The target was the dTTP/UTP pyrophosphatase from Thermotogaceae.

Target sequence: MQPRLILASTSPRRRKLLKIFLKEFEIVDPQIPEIPESSAEETARKLSLLKALSVFERNPDAIVIGADTVVEIDGKILGKPENPNEAKQQLLTLSGRWHTVHTAVAVVNKLEVWQKHFVAKVKFRKVPNDFIDFYANNFSVGKAGSYGLQDLGAVFVEHIVGDPYVVIGLPIGELALYLKKKGWWNFETTREDDQSWF

Starting binder: DEEEELLVRAFTIVAEPFKEGKIPGFGEAAKKIVSDGEPGSALEVLKRAVEYFKEKKEESEDDEEGEEIEEVYEEVLELYEEYEKYLQ

Backbone model:
């Protein structure tokens, strides 16, 4: 018997990550303003919880998953670029340097709330300007820090310290273990399809 | 019935002034009210909310933000006391 699970996110990345182990779940747009705090950790905690709560208030019989991902360098949050020029500047700022990715996940239902904040450190290699230009024009818009590990942006990444799924935007290892502990998922309900990326 | 909605009521009271921009710092509030990596029941969330807003009230100034903090404190405390009476 499957509980009613909702992902409070319209992010294609998070949907794909959750499908790795969950057979069925609903997607609901949280429809909240994404107003940052002064710090990356507080921003991720705030937005992950508010996304889950907004959807939970409308679906109190569900188990709701919210998440938020924030990229920071030099103590400054790098948001989602609005255009390719902004994306290019963010990628130039990151090139050849370490930066920090924060993801927080919240799970809310009528009995309890669970939240956890995760951090990964990522080093970009020095990347040629023509690749930065190409990526900024074709892939960057809509992504915090102007890149995604799950696509061609993998070329930027030299090192990761921590969980790479934190970088993509949903730490599915910890999430799956929490859901299993609660009896809301187990490996026998995992999808049977071919999950090979190759 | 009322027990099943306690968590919704608690978070409605707590989250609304932050969503409206009347009180800054919901990320820090969430960190204090919901333990990192450990689930919190409705009672635990409410108790921690009371403690958090009591402390914030004591630190606040006599301005609009401080008045909002005091209002939230009174609302979460009232809900917490209502819930305790129900358990009796």
């Amino acid at each position: 018997m499957q509980p009613r699970l909702i992902l409070a996110s319209t992010s294609p990345r998070r949907r794909k990550l959750l499908k790795i182990f969950l057979k069925e779940f609903e997607i609901v747009d949280p429809q909240i303003p994404e107003i940052p705090e002064s710090s990356a950790e507080e921003t991720a905690r705030k937005l992950s919880l508010l996304k889950a709560l907004s959807v939970f208030e409308r679906n109190p019989d569900a188990i709701v998953i919210g998440a938020d991902t924030v990229v920071e360098i030099d103590g400054k949050i790098l948001g989602k670029p609005e255009n390719p020029n902004e994306a290019k500047q963010q990628l130039l700022t990151l090139s050849g340097r370490w930066h920090t990715v924060h993801t927080a996940v919240a799970v809310v239902n009528k009995l309890e709330v669970w939240q956890k904040h995760f951090v990964a450190k990522v080093k970009f290699r020095k990347v040629p300007n023509d690749f930065i230009d190409f990526y900024a024009n074709n892939f960057s818009v809509g992504k915090a820090g102007s890149y995604g590990l799950q696509d061609l942006g993998a070329v930027f990444v030299e090192h990761i310290v921590g969980d790479p799924y934190v970088v993509i935007g949903l730490p599915i290892g910890e999430l799956a273990l929490y859901l299993k502990k609660k009896g809301w998922w187990n490996f026998e309900t995992t999808r049977e399809d071919d999950q090979s990326w190759f | 019935d009322e027990e099943e909605e306690l968590l919704v009521r608690a978070f409605t009271i707590v989250a609304e002034p932050f969503k409206e921009g009347k009180i800054p710092g919901f990320g820090e509030a969430a960190k204090k009210i919901v333990s990192d990596g450990e689930p919190g029941s409705a009672l635990e969330v409410l108790k921690r909310a009371v403690e958090y807003f009591k402390e914030k009230k004591e630190e606040s100034e006599d301005d609009e933000e401080g008045e909002e903090i005091e209002e939230v404190y009174e609302e979460v405390l009232e809900l917490y006391e209502e819930y305790e009476k129900y358990l009796q």

All structures and outcomes here were predicted by computation, and none was checked by experiment.

## Design 1: positions 26 and 27

Mutating binder Phe26 to Leu and Gly27 to Ser was predicted to destabilize the complex severely. In the starting design, Phe26 lay against target Lys46, Leu49 and Leu50, and its backbone hydrogen-bonded to target Glu37. The variant could not be placed reliably on the target. Losing the ring or crowding the surface near Gly27 may have been responsible.

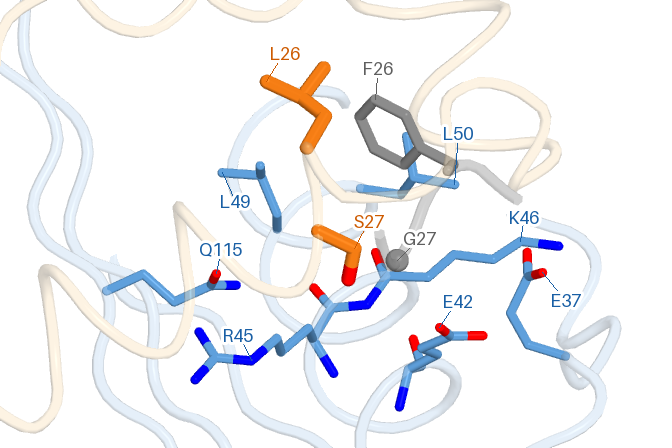
Phe26 to Leu and Gly27 to Ser, overlaid on the earlier pose near target Glu37, Lys46, Leu49 and Leu50, with old side chains gray, new ones orange and target residues blue. Each close-up shows one of several predicted models, with close polar atoms joined by dashes; the text follows the consensus of the predictions, so the two can differ.

## Design 2: positions 26 and 31

Binder Phe26 to Glu with Lys31 to Gly was computed to be highly unfavorable relative to the start. No dependable binding mode emerged. Glutamate would bring a charge against the target's leucines, while glycine could not keep Lys31's salt bridge to target Glu41.

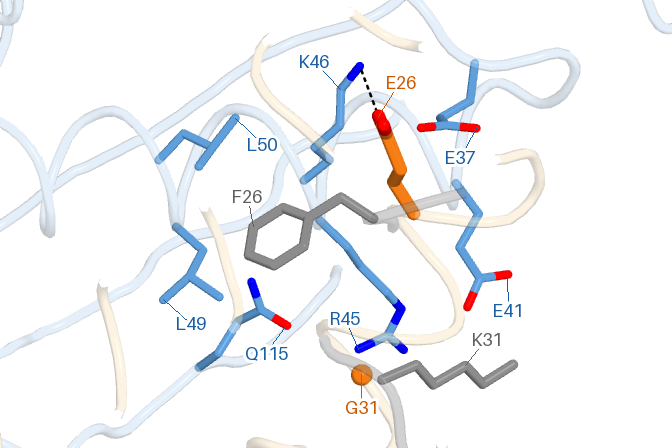
Phe26 to Glu and Lys31 to Gly, with target Glu41, Arg45, Leu49 and Leu50.

## Design 3: positions 4 and 26

With binder Glu4 to Arg and Phe26 to Ala, predicted binding was greatly reduced from the start. The binder's placement was again uncertain. Glu4 had only grazed target Lys110, so removal of the Phe26 ring seemed the likelier cause.

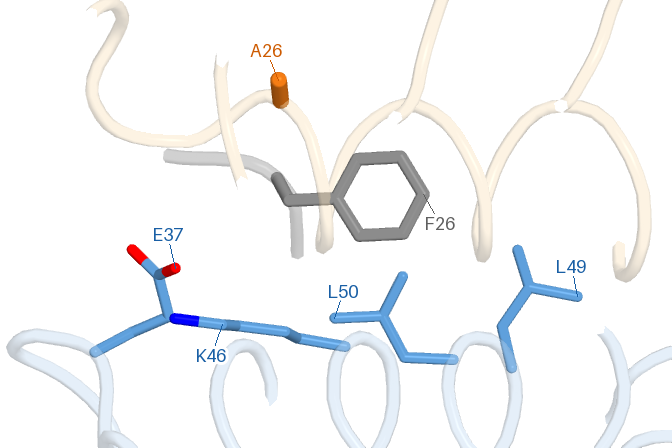
Phe26 to Ala, overlaid on the earlier pose beside target Glu37, Lys46, Leu49 and Leu50.

## Design 4: positions 12 and 40

Binder Thr12 to Ala and Gly40 to Val were together expected to enhance affinity greatly, making this the best design so far. The contacts did not explain the gain: position 12 still just brushed target Glu57, and position 40 kept its backbone hydrogen bond with target Val113. Valine is less flexible than glycine and may have steadied the loop against that strand. Both mutations were carried forward.

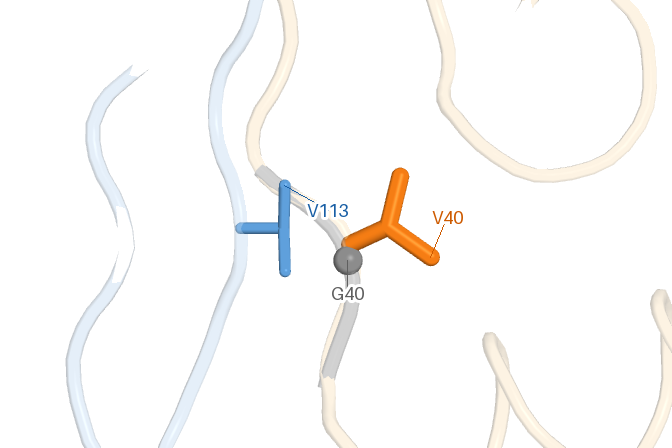
Gly40 to Val, with target Val113.

## Design 5: positions 11 and 68

Binder Phe11 to Lys with Glu68 to Leu was predicted to be damaging compared with design 4. Phe11 had rested on target Leu53 and Val113. Lysine met target Leu53, Phe56 and Val108 and hydrogen-bonded to the Asn109 backbone, but left Val113. A charge probably suited this nonpolar patch less well than a ring. Position 68 made no lasting target contact in either form.

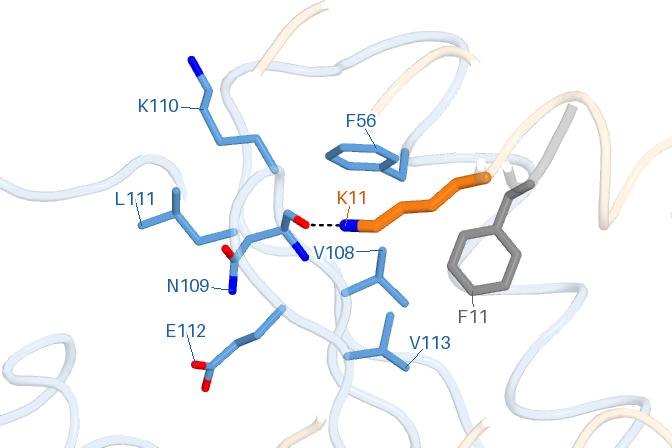
Phe11 to Lys, with target Phe56, Val108, Asn109 and Val113.

## Design 6: positions 34 and 41

After binder Val34 to Thr and Ser41 to Thr, predicted binding was essentially unchanged, and design 4 was retained. Position 34 shifted from target Val113 to Gln115, while position 41 stayed at the fringe of target Leu111 and Glu112. Threonine's resemblance to valine in shape may explain the tolerance.

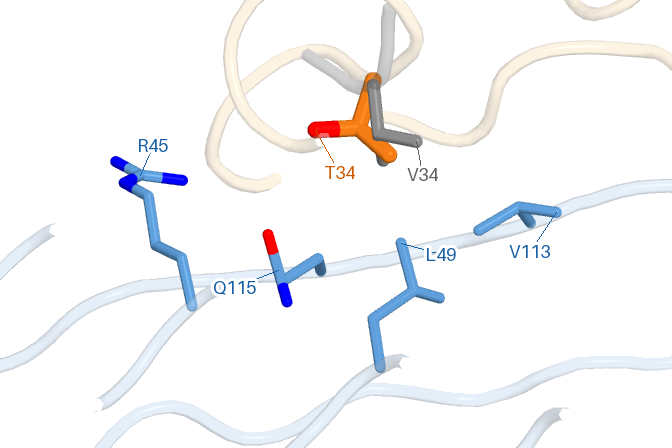
Val34 to Thr, with target Arg45, Leu49, Val113 and Gln115.

## Design 7: positions 7 and 15

Binder Leu7 to Met with Ala15 to Val was computed to be favorable relative to design 4. Methionine kept leucine's contacts with target Lys110, Glu112 and Val113 and also reached Phe56. Val15 lightly touched target Leu53 as well as Leu50. Either side chain may have covered the target's nonpolar surface better, and both were kept in the best design so far.

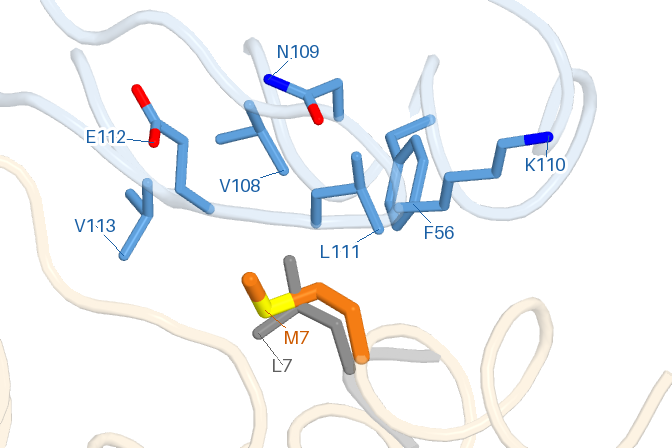
Leu7 to Met, with target Phe56, Lys110, Glu112 and Val113.

## Design 8: positions 4 and 42

Binder Glu4 to Gly and Ala42 to Arg were expected to reduce affinity compared with design 7. There, Glu4 formed a salt bridge with target Lys110, which glycine removed. Arg42 preserved the backbone hydrogen bond with target Leu111 and added packing against it. The lost charge pair was therefore a plausible cause, though it was not tested alone.

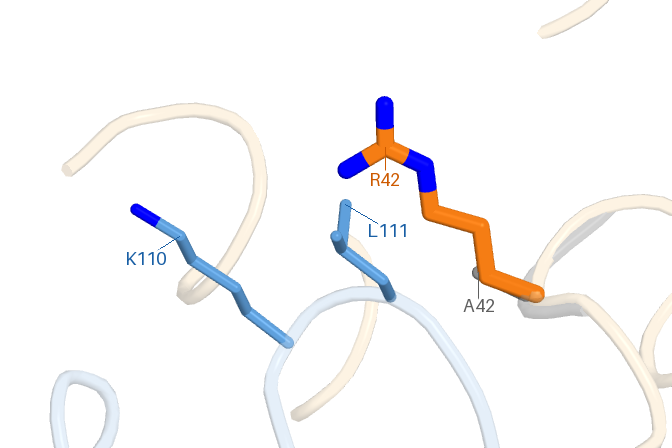
Ala42 to Arg, with target Lys110 and Leu111.

## Design 9: positions 26 and 30

Binder Phe26 to Val with Ala30 to Glu was predicted to destabilize the complex relative to design 7. Valine still met target Lys46 but no longer reached Leu49 or Leu50. Glu30 gained contact with target Leu49, a salt bridge to Arg45 and a hydrogen bond to Gln115. These additions apparently could not make up for the ring's hydrophobic coverage.

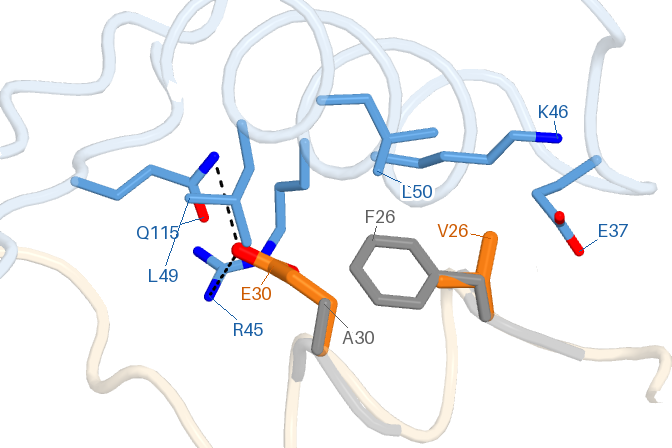
Phe26 to Val and Ala30 to Glu, with target Arg45, Lys46, Leu49, Leu50 and Gln115.

## Design 10: positions 27 and 42

Introducing Gly27 to Arg and Ala42 to Phe into design 7 was predicted to be very damaging. No convincing bound arrangement was found. Binder Gly27 and Ala42 had made backbone hydrogen bonds to target Glu37 and Leu111, respectively, and bulky side chains may have obstructed either close approach.

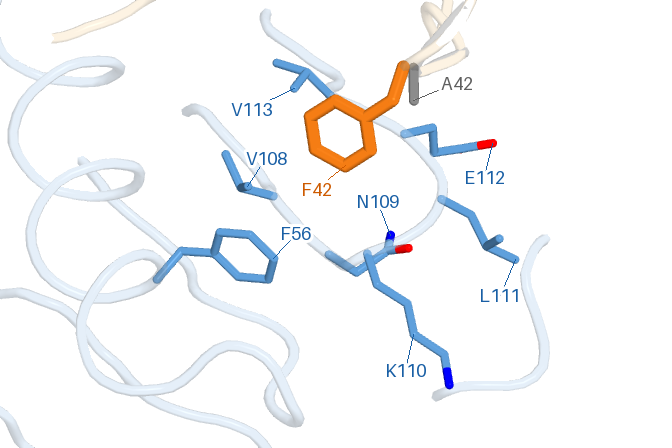
Ala42 to Phe, with target Lys110, Leu111, Glu112 and Val113.

## Design 11: positions 38 and 39

With binder Glu38 to Ala and Pro39 to Trp, predicted binding was sharply reduced from design 7. Position 38 remained marginal, while tryptophan kept proline's contacts with target Glu112 and Trp114 and added Lys182 and Trp184. Contacts alone thus gave no explanation. Proline's rigidity may have been holding the binder loop in shape.

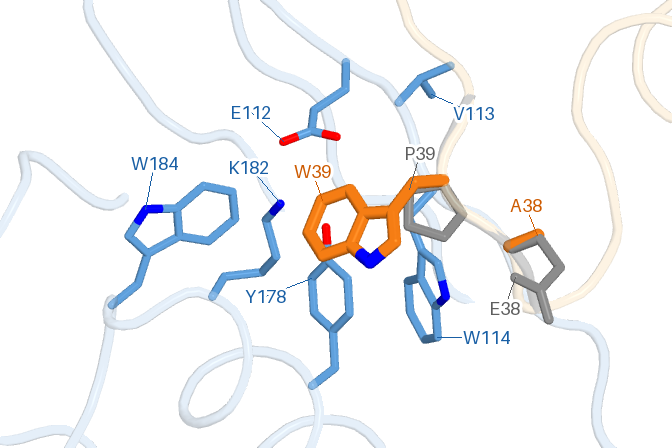
Pro39 to Trp and Glu38 to Ala, with target Glu112, Trp114, Lys182 and Trp184.

## Design 12: positions 7 and 34

Binder Met7 to Lys with Val34 to Ile was computed to be strongly unfavorable against design 7. Lys7 hydrogen-bonded to the target Lys110 backbone but gave up Phe56, Glu112 and Val113, and binder Phe11 lost target Leu53. Ile34 kept target Val113 and added Leu49, so the lysine looked the more probable source of the loss.

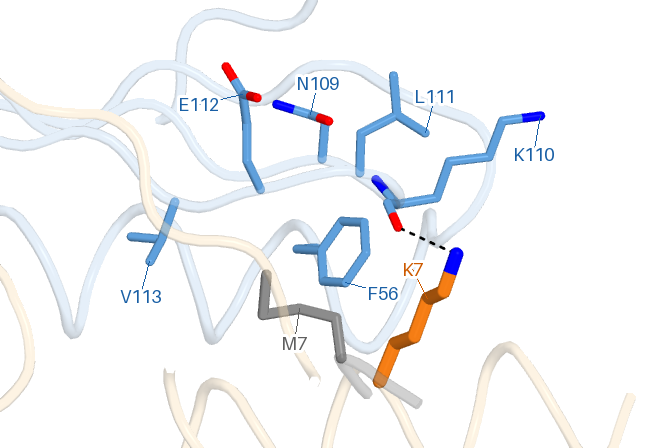
Met7 to Lys, with target Phe56, Lys110, Glu112 and Val113.

## Design 13: positions 8 and 29

Binder Val8 to Gly and Ala29 to Leu were predicted to be advantageous over design 7, and this became the best design so far. Glycine gave up most of valine's contact with target Phe56 and Pro60, and position 29 had no persistent target contact before or after. However, binder Asp1 gained a salt bridge to target Lys110, while binder Glu3 and Glu4 settled against target Lys110 and Pro60, respectively. The smaller residue may have let the first helix reseat, or Leu29 may have supported the binder's fold.

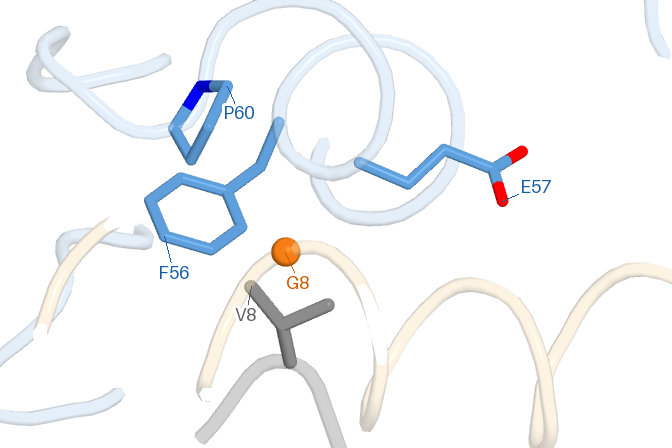
Val8 to Gly, with target Phe56, Glu57 and Pro60.

## Design 14: positions 18 and 42

Binder Phe18 to Tyr with Ala42 to Pro was expected to reduce affinity greatly relative to design 13. Unlike phenylalanine, Tyr18 engaged target Pro33 and Leu50, hydrogen-bonding to the Pro33 backbone. Pro42 still touched target Leu111 but lost the backbone hydrogen bond to it. Proline has no amide hydrogen to donate, which may have outweighed tyrosine's new contacts.

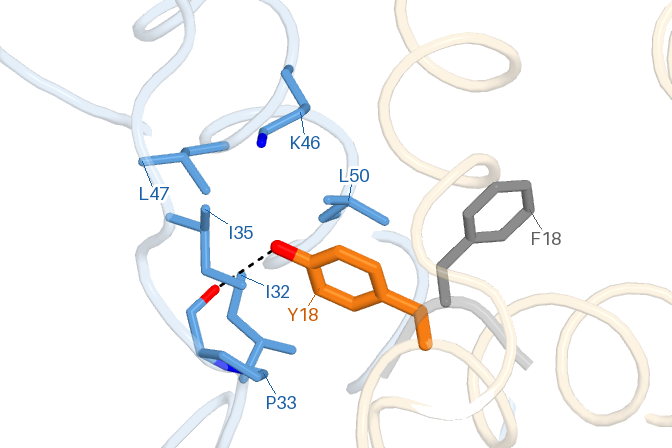
Phe18 to Tyr, with target Ile32, Pro33 and Leu50.

## Design 15: positions 31 and 34

Binder Lys31 to Glu and Val34 to Thr were predicted to be tolerated, about level with design 13, and were not kept. Position 31 exchanged a salt bridge with target Glu42 for a close approach of like charges. Thr34 left target Val113 but retained Leu49 and hydrogen-bonded to Gln115. These effects may have cancelled, or each may have been small.

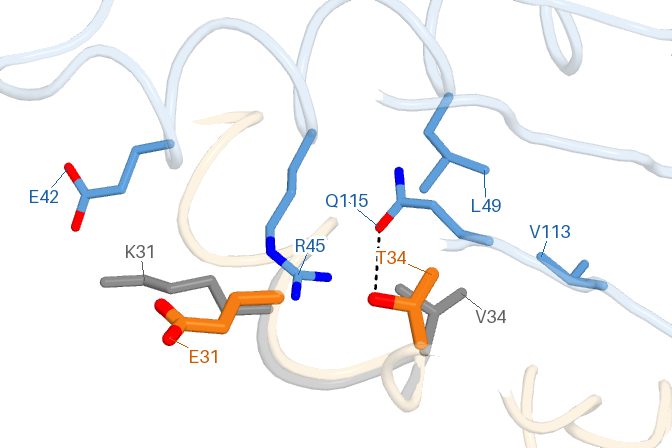
Val34 to Thr and Lys31 to Glu, with target Glu42, Leu49, Val113 and Gln115.

## The final design

Design 13 was the best overall, with predicted binding greatly improved over the start and a confidently modelled interface. It carried Leu7 to Met, Val8 to Gly, Thr12 to Ala, Ala15 to Val, Ala29 to Leu and Gly40 to Val.

Final binder: DEEEELMGRAFAIVVEPFKEGKIPGFGELAKKIVSDGEPVSALEVLKRAVEYFKEKKEESEDDEEGEEIEEVYEEVLELYEEYEKYLQ

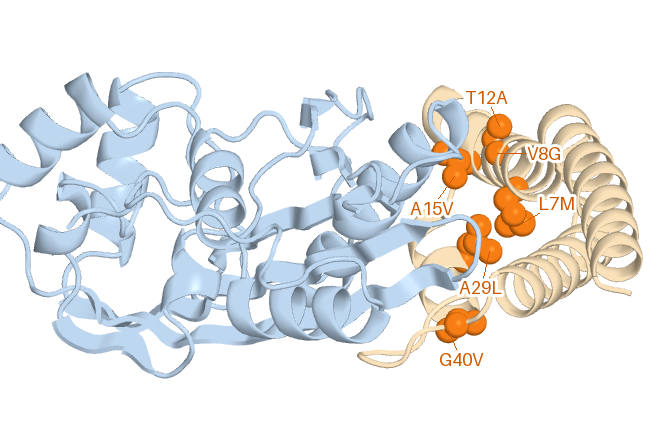
The final complex, with the target pale blue, the binder pale orange and side chains that differ from the start as orange spheres.

## What the predictions favored

The predictions favored large nonpolar side chains over the target's hydrophobic surface: binder Phe26 on target Leu49, Leu50 and Leu53, binder Phe11 on target Leu53, Phe56, Val108 and Val113, and binder Met7 on target Phe56. Acidic residues flanked this core, with binder Asp1 and Glu4 pairing with target Lys110, and binder Asp36 with target Arg45.

They also favored keeping the backbone hydrogen bonds from binder Asp36, Gly37, Val40 and Ala42 to the target segment running from Leu111 to His117, with proline at binder position 39. Binder position 34 accepted valine or threonine.

Mutations came in pairs, so individual effects remained inferences. Still, the predictions argued against replacing binder Phe26, putting lysine at 7 or 11, enlarging Gly27, or substituting Pro39 or Ala42. New contacts elsewhere did not rescue designs that disturbed these positions.